Nanobody swaps against a Cytophagales SprT-like domain-containing protein

Target, a SprT-like domain-containing protein from Cytophagales: MSEVAFKNKLSKYFPEPAIHYCYTLWRDHAFTLKVKKKRASKLGDYRFDPNKKVHTISVNNDLNPYSFLITYVHEVAHLVTFKEHKRSVKPHGTEWKNNFKKLMIPVLNSEVFPDRVLRTLANYLKNPKASSCNDHHLMKALQSFDTNKHAISLSEISTGELFKFRHRIFRKETLRRTRYVCCEVSTKRKYLISRVAEVERV

Starting nanobody, numbered sequentially along the chain: QVQLVESGGGLVRPGGSLRLSCAASGSISSFLAVGWYRQAPGKQRELVARIYYIGLIEYADSVKGRFTISRDNAKNAVYLQMNSLKPEDTAVYYCNAETFSPDRPQYWGQGTQVTVSS

Backbone model:
């Protein structure tokens, strides 16, 4: 697939200034890119099929362009780390962190990212975690660019307030590390829901 | 604008050491990267060492193991410790800062001469 064909198919998912770089990553690392319908458990995924010798990266289709770009590079970092170390290292260990940082440098600028995202992203990249969802400031900045006006982060709901998640109604309670204890109103059962989960105000 | 002022250059014998300092007029923590380049007569300017805001450090292959870059955000300073100096290290050394701007505008110091000679 040519760069023109890549742009025609995929440009709507990326920030425009980053499209050429994203094409070069796709071309040079030779992976299949799949844009998938929203998945509740993950924003993206990297898989290697050892039988077909095919590397596949997937990213959810409902992400704003900045979240899409960060997720895309996150998964490319997994691919690069796998090519260098196979399975001998932790998935989000030092090797992955260094590769992710290196891969982010070409797009870490104010042309690609709005200032709010750029500053929080740069701070997050000092020690990136397994999920950008674990950085409250970065996730809040990213969510401000979501086109779904009804979906917000659970962290934005006040404690004790009601919210809708996966067609169910919960009351937000205590934060425990990266997840809130939430009580489902209809059953009175308690669940742990990620503080960056997409929810709706009631 | 940001001003960068180098110091610590000079004449040293092979095997000797020098420590270069770069003082910045603004906060170096606001840059994407700060570092050192060098230019020998008749050669192109080349990267020596660079330290990124996000914690990455890069060295030219020719200086790995001999040179160490560091930064002190409180003093707005960048340092290059140069050990086991060789005649091939003779050059004008320039402090450099890159911003988060889209074209990555760079700020350059005036340069400091390092001469390694017996």
């Amino acid at each position: 697939m040519s760069e023109v064909a890549f742009k025609n198919k995929l440009s709507k998912y990326f920030p425009e200034p980053a499209i050429h770089y994203c094409y070069t990553l796709w071309r040079d690392h030779a992976f299949t890119l799949k844009v998938k319908k929203k998945r509740a458990s993950k924003l993206g995924d990297y898989r290697f099929d050892p039988n077909k010798k095919v590397h596949t990266i997937s990213v959810n289709n409902d992400l704003n362009p900045y979240s899409f770009l960060i997720t895309y590079v996150h998964e490319v970092a997994h691919l690069v780390t796998f090519k260098e170390h196979k399975r001998s290292v932790k998935p989000h260990g030092t090797e992955w962190k260094n590769n992710f940082k290196k891969l982010m440098i070409p797009v870490l600028n104010s042309e690609v990212f709005p200032d709010r995202v750029l500053r929080t992203l740069a701070n997050y990249l000092k020690n990136p975690k397994a999920s950008s969802c674990n950085d409250h400031h970065l996730m809040k900045a990213l969510q401000s660019f979501d086109t779904n006006k009804h979906a917000i982060s659970l962290s934005e709901i006040s404690t004790g307030e009601l919210f809708k998640f996966r067609h169910r109604i919960f009351r937000k309670e205590t934060l425990r590390r990266t997840r809130y204890v939430c009580c489902e109103v209809s059953t009175k059962r308690k669940y742990l829901i990620s503080r960056v989960a997409e929810v709706e105000r009631v | 604008q940001v001003q960068l002022v180098e110091s610590g250059g000079g004449l040293v014998r092979p095997g000797g050491s020098l420590r270069l300092s770069c003082a910045a007029s603004g906060s170096i923590s606001s840059f994407l990267a700060v570092g050192w380049y060098r230019q020998a007569p008749g050669k192109q300017r080349e990267l020596v060492a660079r330290i990124y805001y996000i914690g990455l450090i890069e060295y030219a292959d020719s200086v790995k193991g001999r040179f160490t870059i560091s930064r002190d955000n409180a003093k707005n300073a960048v340092y290059l410790q140069m050990n086991s100096l060789k005649p091939e290290d003779t050059a004008v050394y320039y402090c450099n800062a890159e911003t988060f701007s889209p074209d990555r505008p760079q700020y350059w110091g005036q340069g400091t001469q390092v001469t390694v000679s017996s």

All structures and binding changes here came from computer prediction, and none was measured experimentally.

1. P102A improved predicted binding and became the running best. In the binder's CDR3, proline had rested against the target's loop residue E111. Alanine kept that contact and added a backbone hydrogen bond to target S110. Proline lacks a backbone NH and restricts the chain, so removing it probably helped the two loops pair.

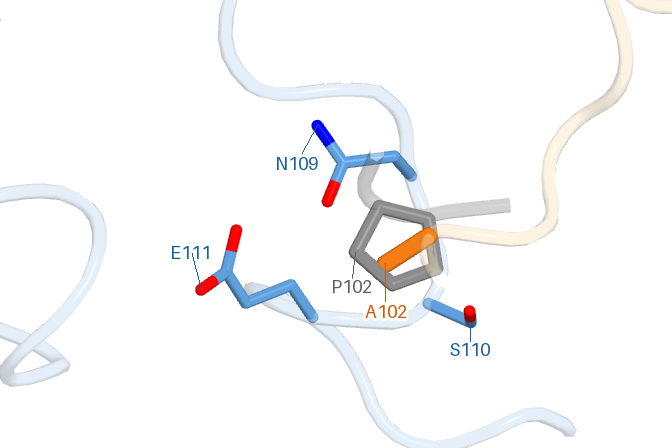
P102A beside target N109, S110 and E111, with the old side chain gray, the new one orange and target residues blue. These views use one predicted model apiece and draw its polar contacts as dashes; a bond that most other predictions lack is treated as absent in the text.

2. With L32F/Y53V, predicted affinity decreased sharply. In CDR1, phenylalanine kept leucine's contact with target L108 and also reached I105. In CDR2, Y53 had lain against target A122 and K126 and hydrogen-bonded to N123 and K126, whereas valine only grazed A122 and K126. Either the added bulk or the lost tyrosine contacts could have been responsible.

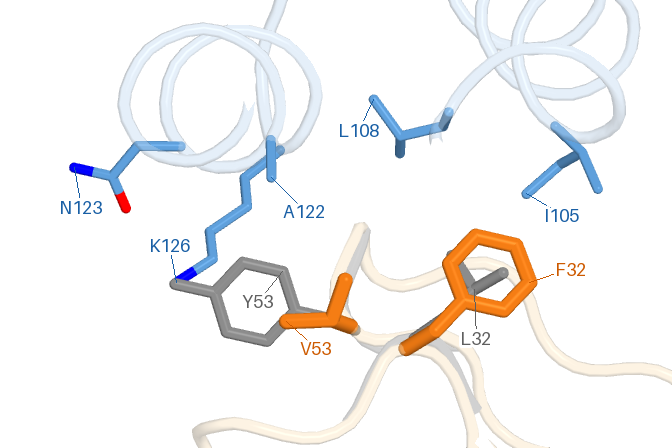
L32F/Y53V with target I105, L108, A122, N123 and K126.

3. Y52F/Y53L was predicted to be very harmful. F52 met target I105 just as tyrosine had. L53 still touched target K126, but lost A122 and the hydrogen bonds, which a leucine side chain cannot make. The visible losses were at binder position 53, although a role for the missing Y52 hydroxyl could not be excluded.

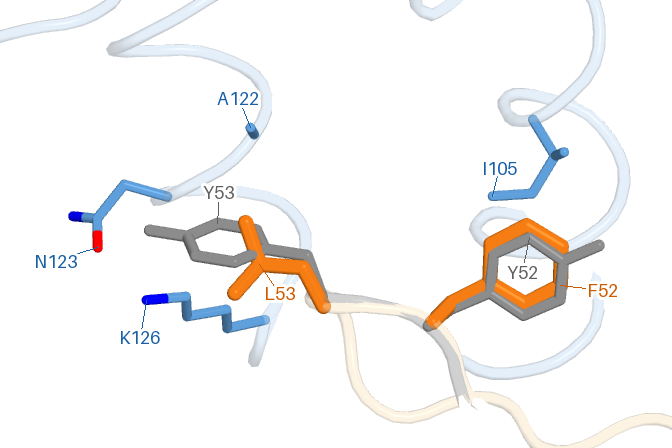
Y52F/Y53L with target I105, A122, N123 and K126.

4. Predicted binding was reduced by Y53V/G55D. Valine again gave up the tyrosine's hydrogen bonds and most of its packing. Binder G55 had made no steady contact, and aspartate merely brushed target K101 and K126. Despite the favorable charge, no salt bridge appeared.

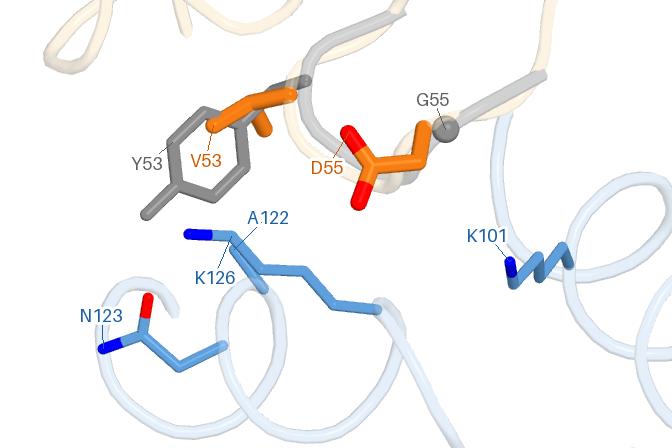
Y53V/G55D with target K101, A122, N123 and K126.

5. I54Y greatly decreased predicted affinity. This CDR2 isoleucine had nestled among target K101, I105, A122 and L125, with a backbone hydrogen bond to K101. Tyrosine kept that bond and added one to the K101 backbone, but traded I105 and A122 for L108 and K126. Binder R104 gained a bond to the target's I105 backbone, while binder Y53 lost its bond to K126. The ring was probably too large for this hydrophobic spot between helices.

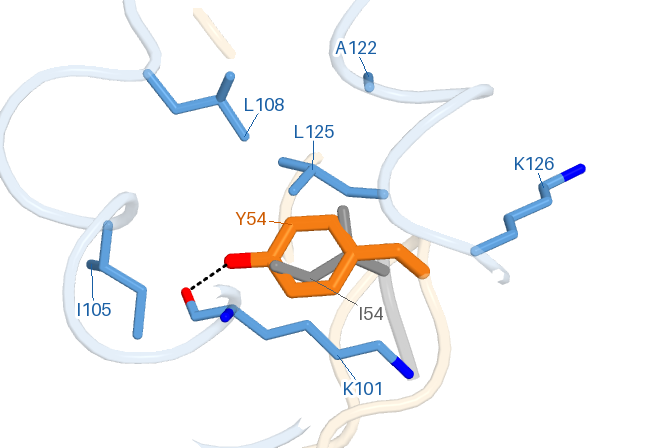
I54Y among target K101, I105, L108, A122, L125 and K126.

6. S29D/Y53V left predicted binding essentially unchanged, so the running best stayed. Neither serine nor aspartate at CDR1 position 29 touched the target steadily. V53 lost the hydrogen bonds and only skimmed target K126, while binder I54 picked up L108. The tyrosine was thus dispensable in this combination. S29D may have offset its loss, but the contacts did not show how.

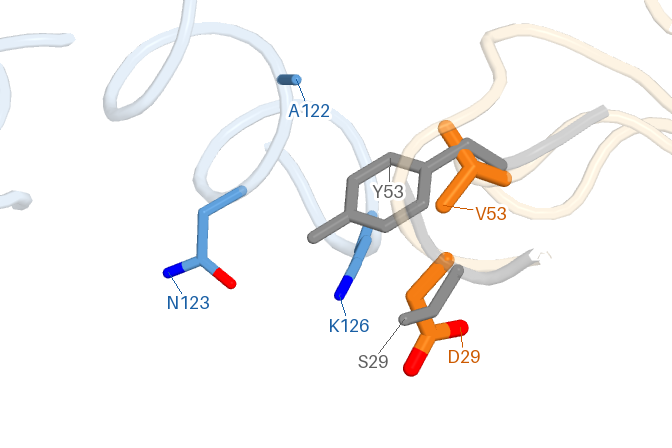
S29D/Y53V with target A122, N123 and K126.

7. L56S was predicted to do major harm. The CDR2 leucine had lain against target K101 and K102, whereas serine made only glancing contact with K101 and I105. Lysine has a long hydrocarbon stem beneath its charge, and a small polar side chain probably could not cover those stems as leucine had.

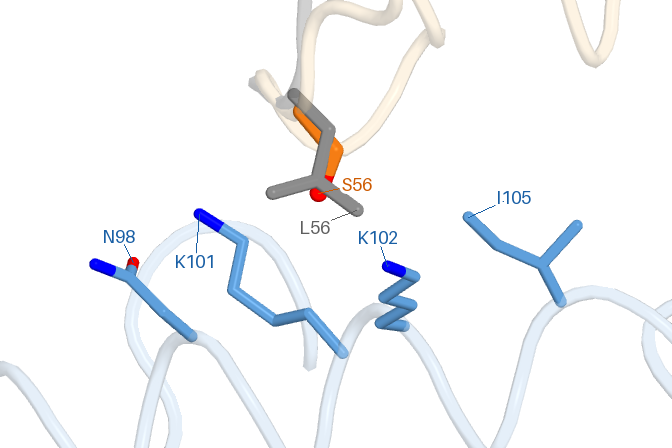
L56S beside target N98, K101, K102 and I105.

8. A102L strongly reduced predicted binding. Leucine touched target N109 as well as E111, but the backbone hydrogen bond to S110 disappeared. Both proline and leucine lacked that bond and fared worse than alanine, suggesting that close backbone approach mattered more here than extra side-chain contact.

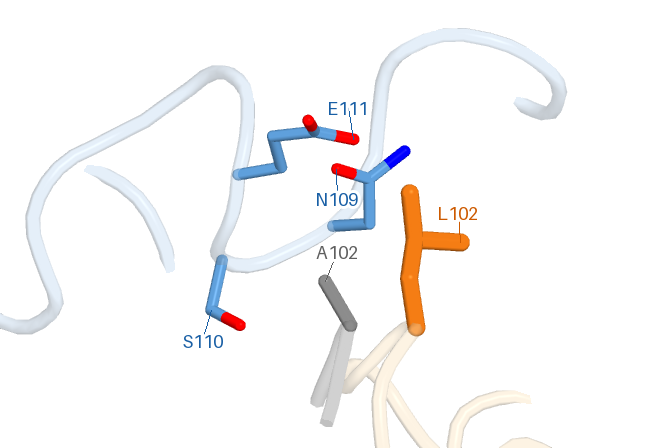
A102L beside target N109, S110 and E111.

9. Predicted affinity increased with S29D/E98Q, which joined P102A in the running best. Neither binder position, 29 in CDR1 or 98 in CDR3, made steady target contact before or after, so contacts did not explain the gain. The pair moved a negative charge from one loop to the other and may have acted through electrostatics or loop shape. Neither swap could be credited individually.

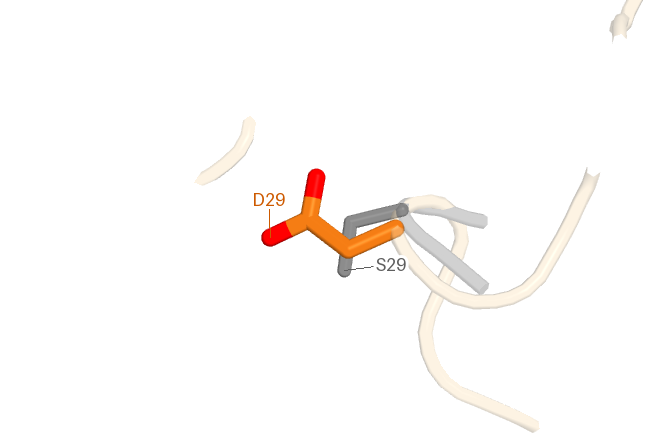
S29D from the S29D/E98Q variant, with no target residue close enough to be drawn.

10. For Y53W, predicted binding was much reduced. Tryptophan kept contact with target A122 and K126 and reached L108 and L125, but exchanged the hydrogen bonds to N123 and K126 for one to the A122 backbone. Its binder neighbors suffered: I54 lost A122 and its backbone bond to K101, and L56 lost K101. The larger ring seemed to gain its contacts by displacing the rest of CDR2.

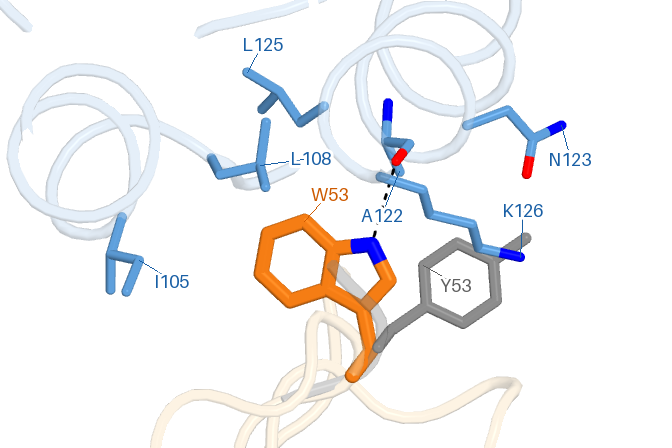
Y53W among target I105, L108, A122, N123, L125 and K126.

11. I54V/S101R was predicted to be harmful. Valine retained target A122, L125 and the backbone bond to K101, but no longer lay against K101, I105 or L108. In CDR3, S101 had grazed target S110, and R101 bonded to it through the backbone. Meanwhile, binder F100 lost L108 and its backbone-to-backbone bond with S110, and binder Y53 lost its bond to K126. New contacts from Y53, L56 and F100 to target N123, I105 and R119, respectively, apparently did not compensate.

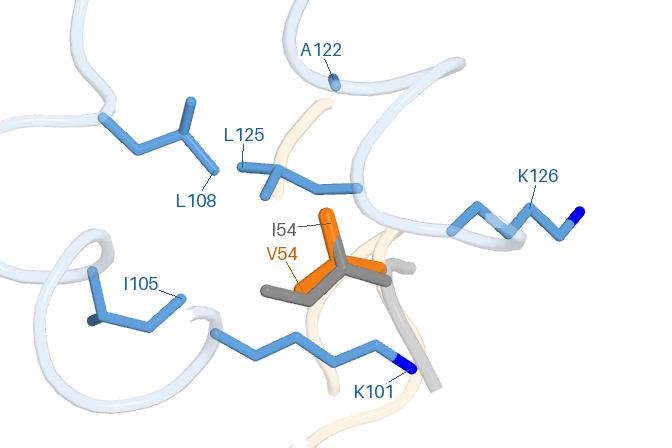
I54V from the I54V/S101R variant, with target K101, I105, L108, A122, L125 and K126.

12. Y53W/F100L brought a large decrease in predicted affinity. W53 made the same contacts as before, and binder I54 lost target A122, L125 and its bond to K101. In CDR3, F100 had covered target L108, L118 and A122 while its backbone bonded to S110, but leucine kept only L118. Since Y53W was already very damaging alone, this variant said little about F100L itself.

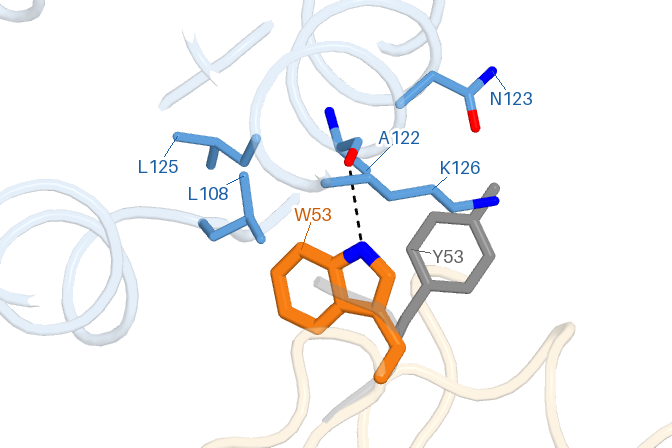
Y53W from the Y53W/F100L variant, with target L108, A122, N123, L125 and K126.

13. G55D/S101T was predicted to be harmless but no help, and was not kept. Binder position 55 exchanged a faint touch on target K101 for one on K126. T101 rested against target D115, where serine had grazed S110. Binder Y53 gained packing with N123 and lost its bond to K126, so that bond alone did not appear essential.

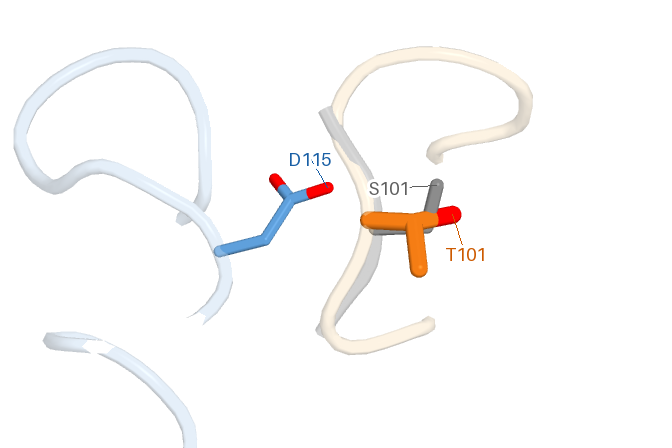
S101T from the G55D/S101T variant near target D115, with the old binder laid onto the new pose.

14. L32I reduced predicted binding. Isoleucine kept target L108 and added L118, but the surrounding interface shifted as it had with I54V/S101R. Binder F100 lost L108 and its backbone pairing with S110, and Y53 lost its bond to K126, while Y53, L56 and F100 gained target N123, I105 and R119. Branching closer to the backbone may have nudged F100 out of place.

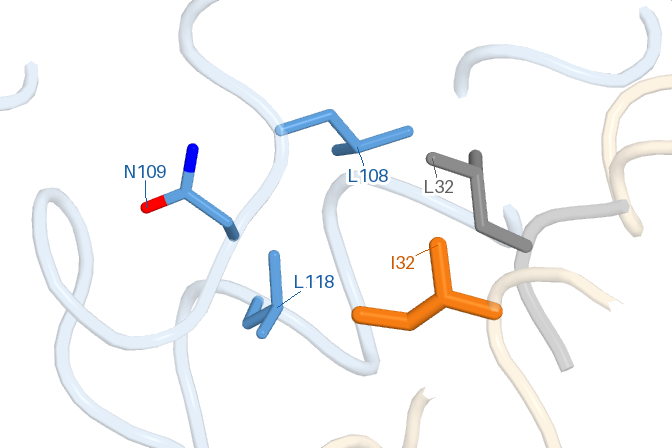
L32I beside target L108, N109 and L118.

15. Predicted affinity decreased steeply with F100N. Asparagine preserved the backbone-to-backbone bond with target S110 but lost the phenylalanine's packing against L108, L118 and A122. Binder L56 also lost target K101. Backbone pairing was apparently not enough when a small polar side chain faced this hydrophobic patch.

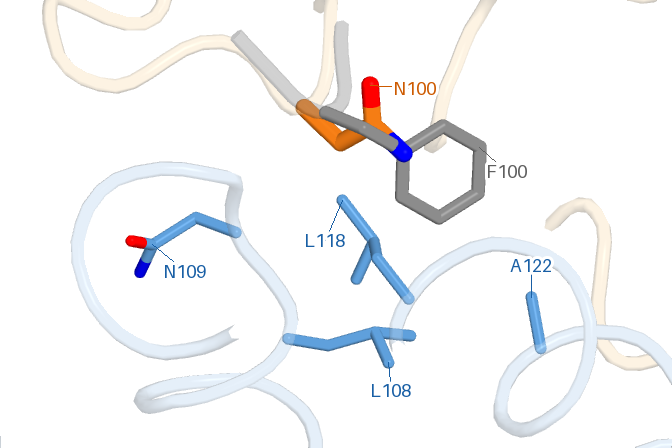
F100N facing target L108, N109, L118 and A122.

16. With I54V alone, predicted binding was about the same, and the running best kept isoleucine. Valine held the backbone bond to target K101 and contact with K101 and L125, while giving up I105, L108 and A122. A slightly smaller aliphatic residue was therefore tolerated. This pointed to S101R, alone or in combination, as the problem in variant 11.

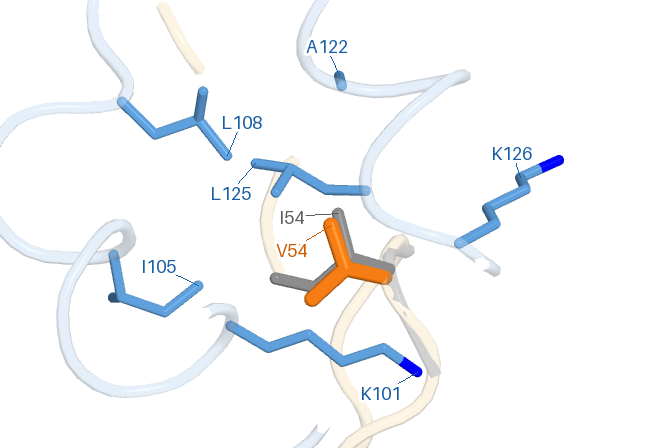
I54V among target K101, I105, L108, A122, L125 and K126.

17. F100L on its own was predicted to be highly harmful. Leucine kept target L108, L118 and the backbone bonding to S110, losing only A122. Together with F100N, this suggested that hydrophobicity was not sufficient, and that the patch needed the reach and flat face of the phenylalanine ring.

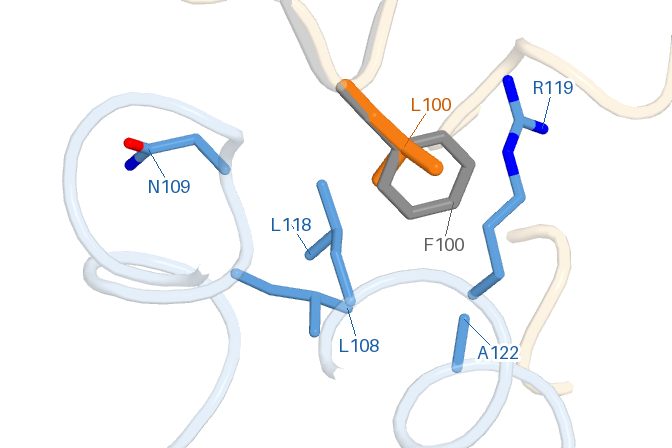
F100L facing target L108, N109, L118, R119 and A122.

18. Predicted binding was greatly reduced for L56T/F100T. The swaps shortened the binder side chains that had covered target K101 and K102 on one side and L108, L118 and A122 on the other. The variant could not be placed reliably on the target, so its contacts were unknown. The outcome fitted the earlier losses from small polar residues at each position.

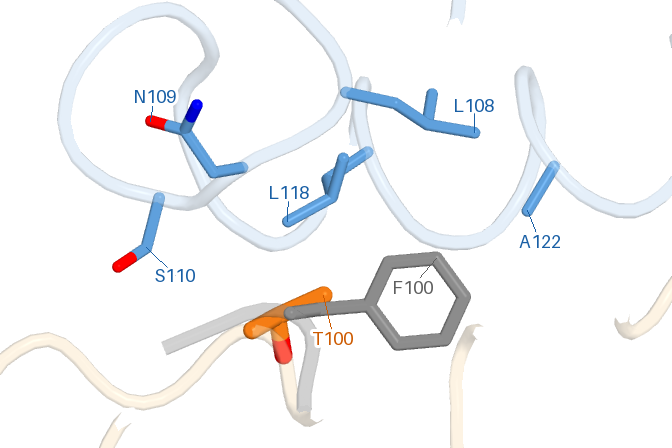
F100T from the L56T/F100T variant, laid onto the earlier design's pose near target L108, N109, S110, L118 and A122.

The best design overall was variant 9, carrying S29D/E98Q/P102A. Its predicted binding was greatly improved over the start, and its interface was modelled with confidence.

Final sequence: QVQLVESGGGLVRPGGSLRLSCAASGSIDSFLAVGWYRQAPGKQRELVARIYYIGLIEYADSVKGRFTISRDNAKNAVYLQMNSLKPEDTAVYYCNAQTFSADRPQYWGQGTQVTVSS

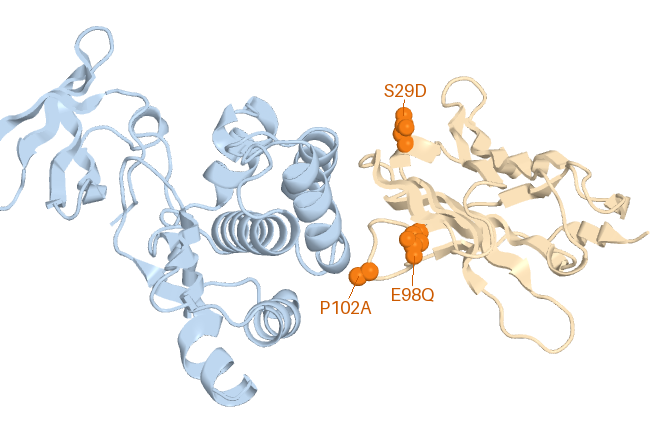
The final complex, with the target pale blue, the binder pale orange and the side chains changed by S29D/E98Q/P102A as orange spheres.

For this target, the predictions favored a binder that covers the hydrophobic surface around I105, L108, L118, A122 and L125 and pairs its backbone with the loop at S110. In CDR3, that meant phenylalanine at 100 and a small residue with a free backbone NH, alanine, at 102. In CDR2, it meant isoleucine or valine at 54, leucine at 56 over the target's K101 and K102, and preferably tyrosine at 53 by N123 and K126, although valine there was tolerated alongside S29D. Binder L32 and Y52 completed the cover of target L108 and I105, and D29 with Q98 helped as a pair without steady contact.

The predictions argued against larger rings at binder positions 53 and 54, proline or leucine at 102, smaller side chains at 100, small polar ones at 56, isoleucine at 32 and probably arginine at 101. Extra contacts repeatedly failed to help when they came at the cost of backbone hydrogen bonds or a neighbor's packing.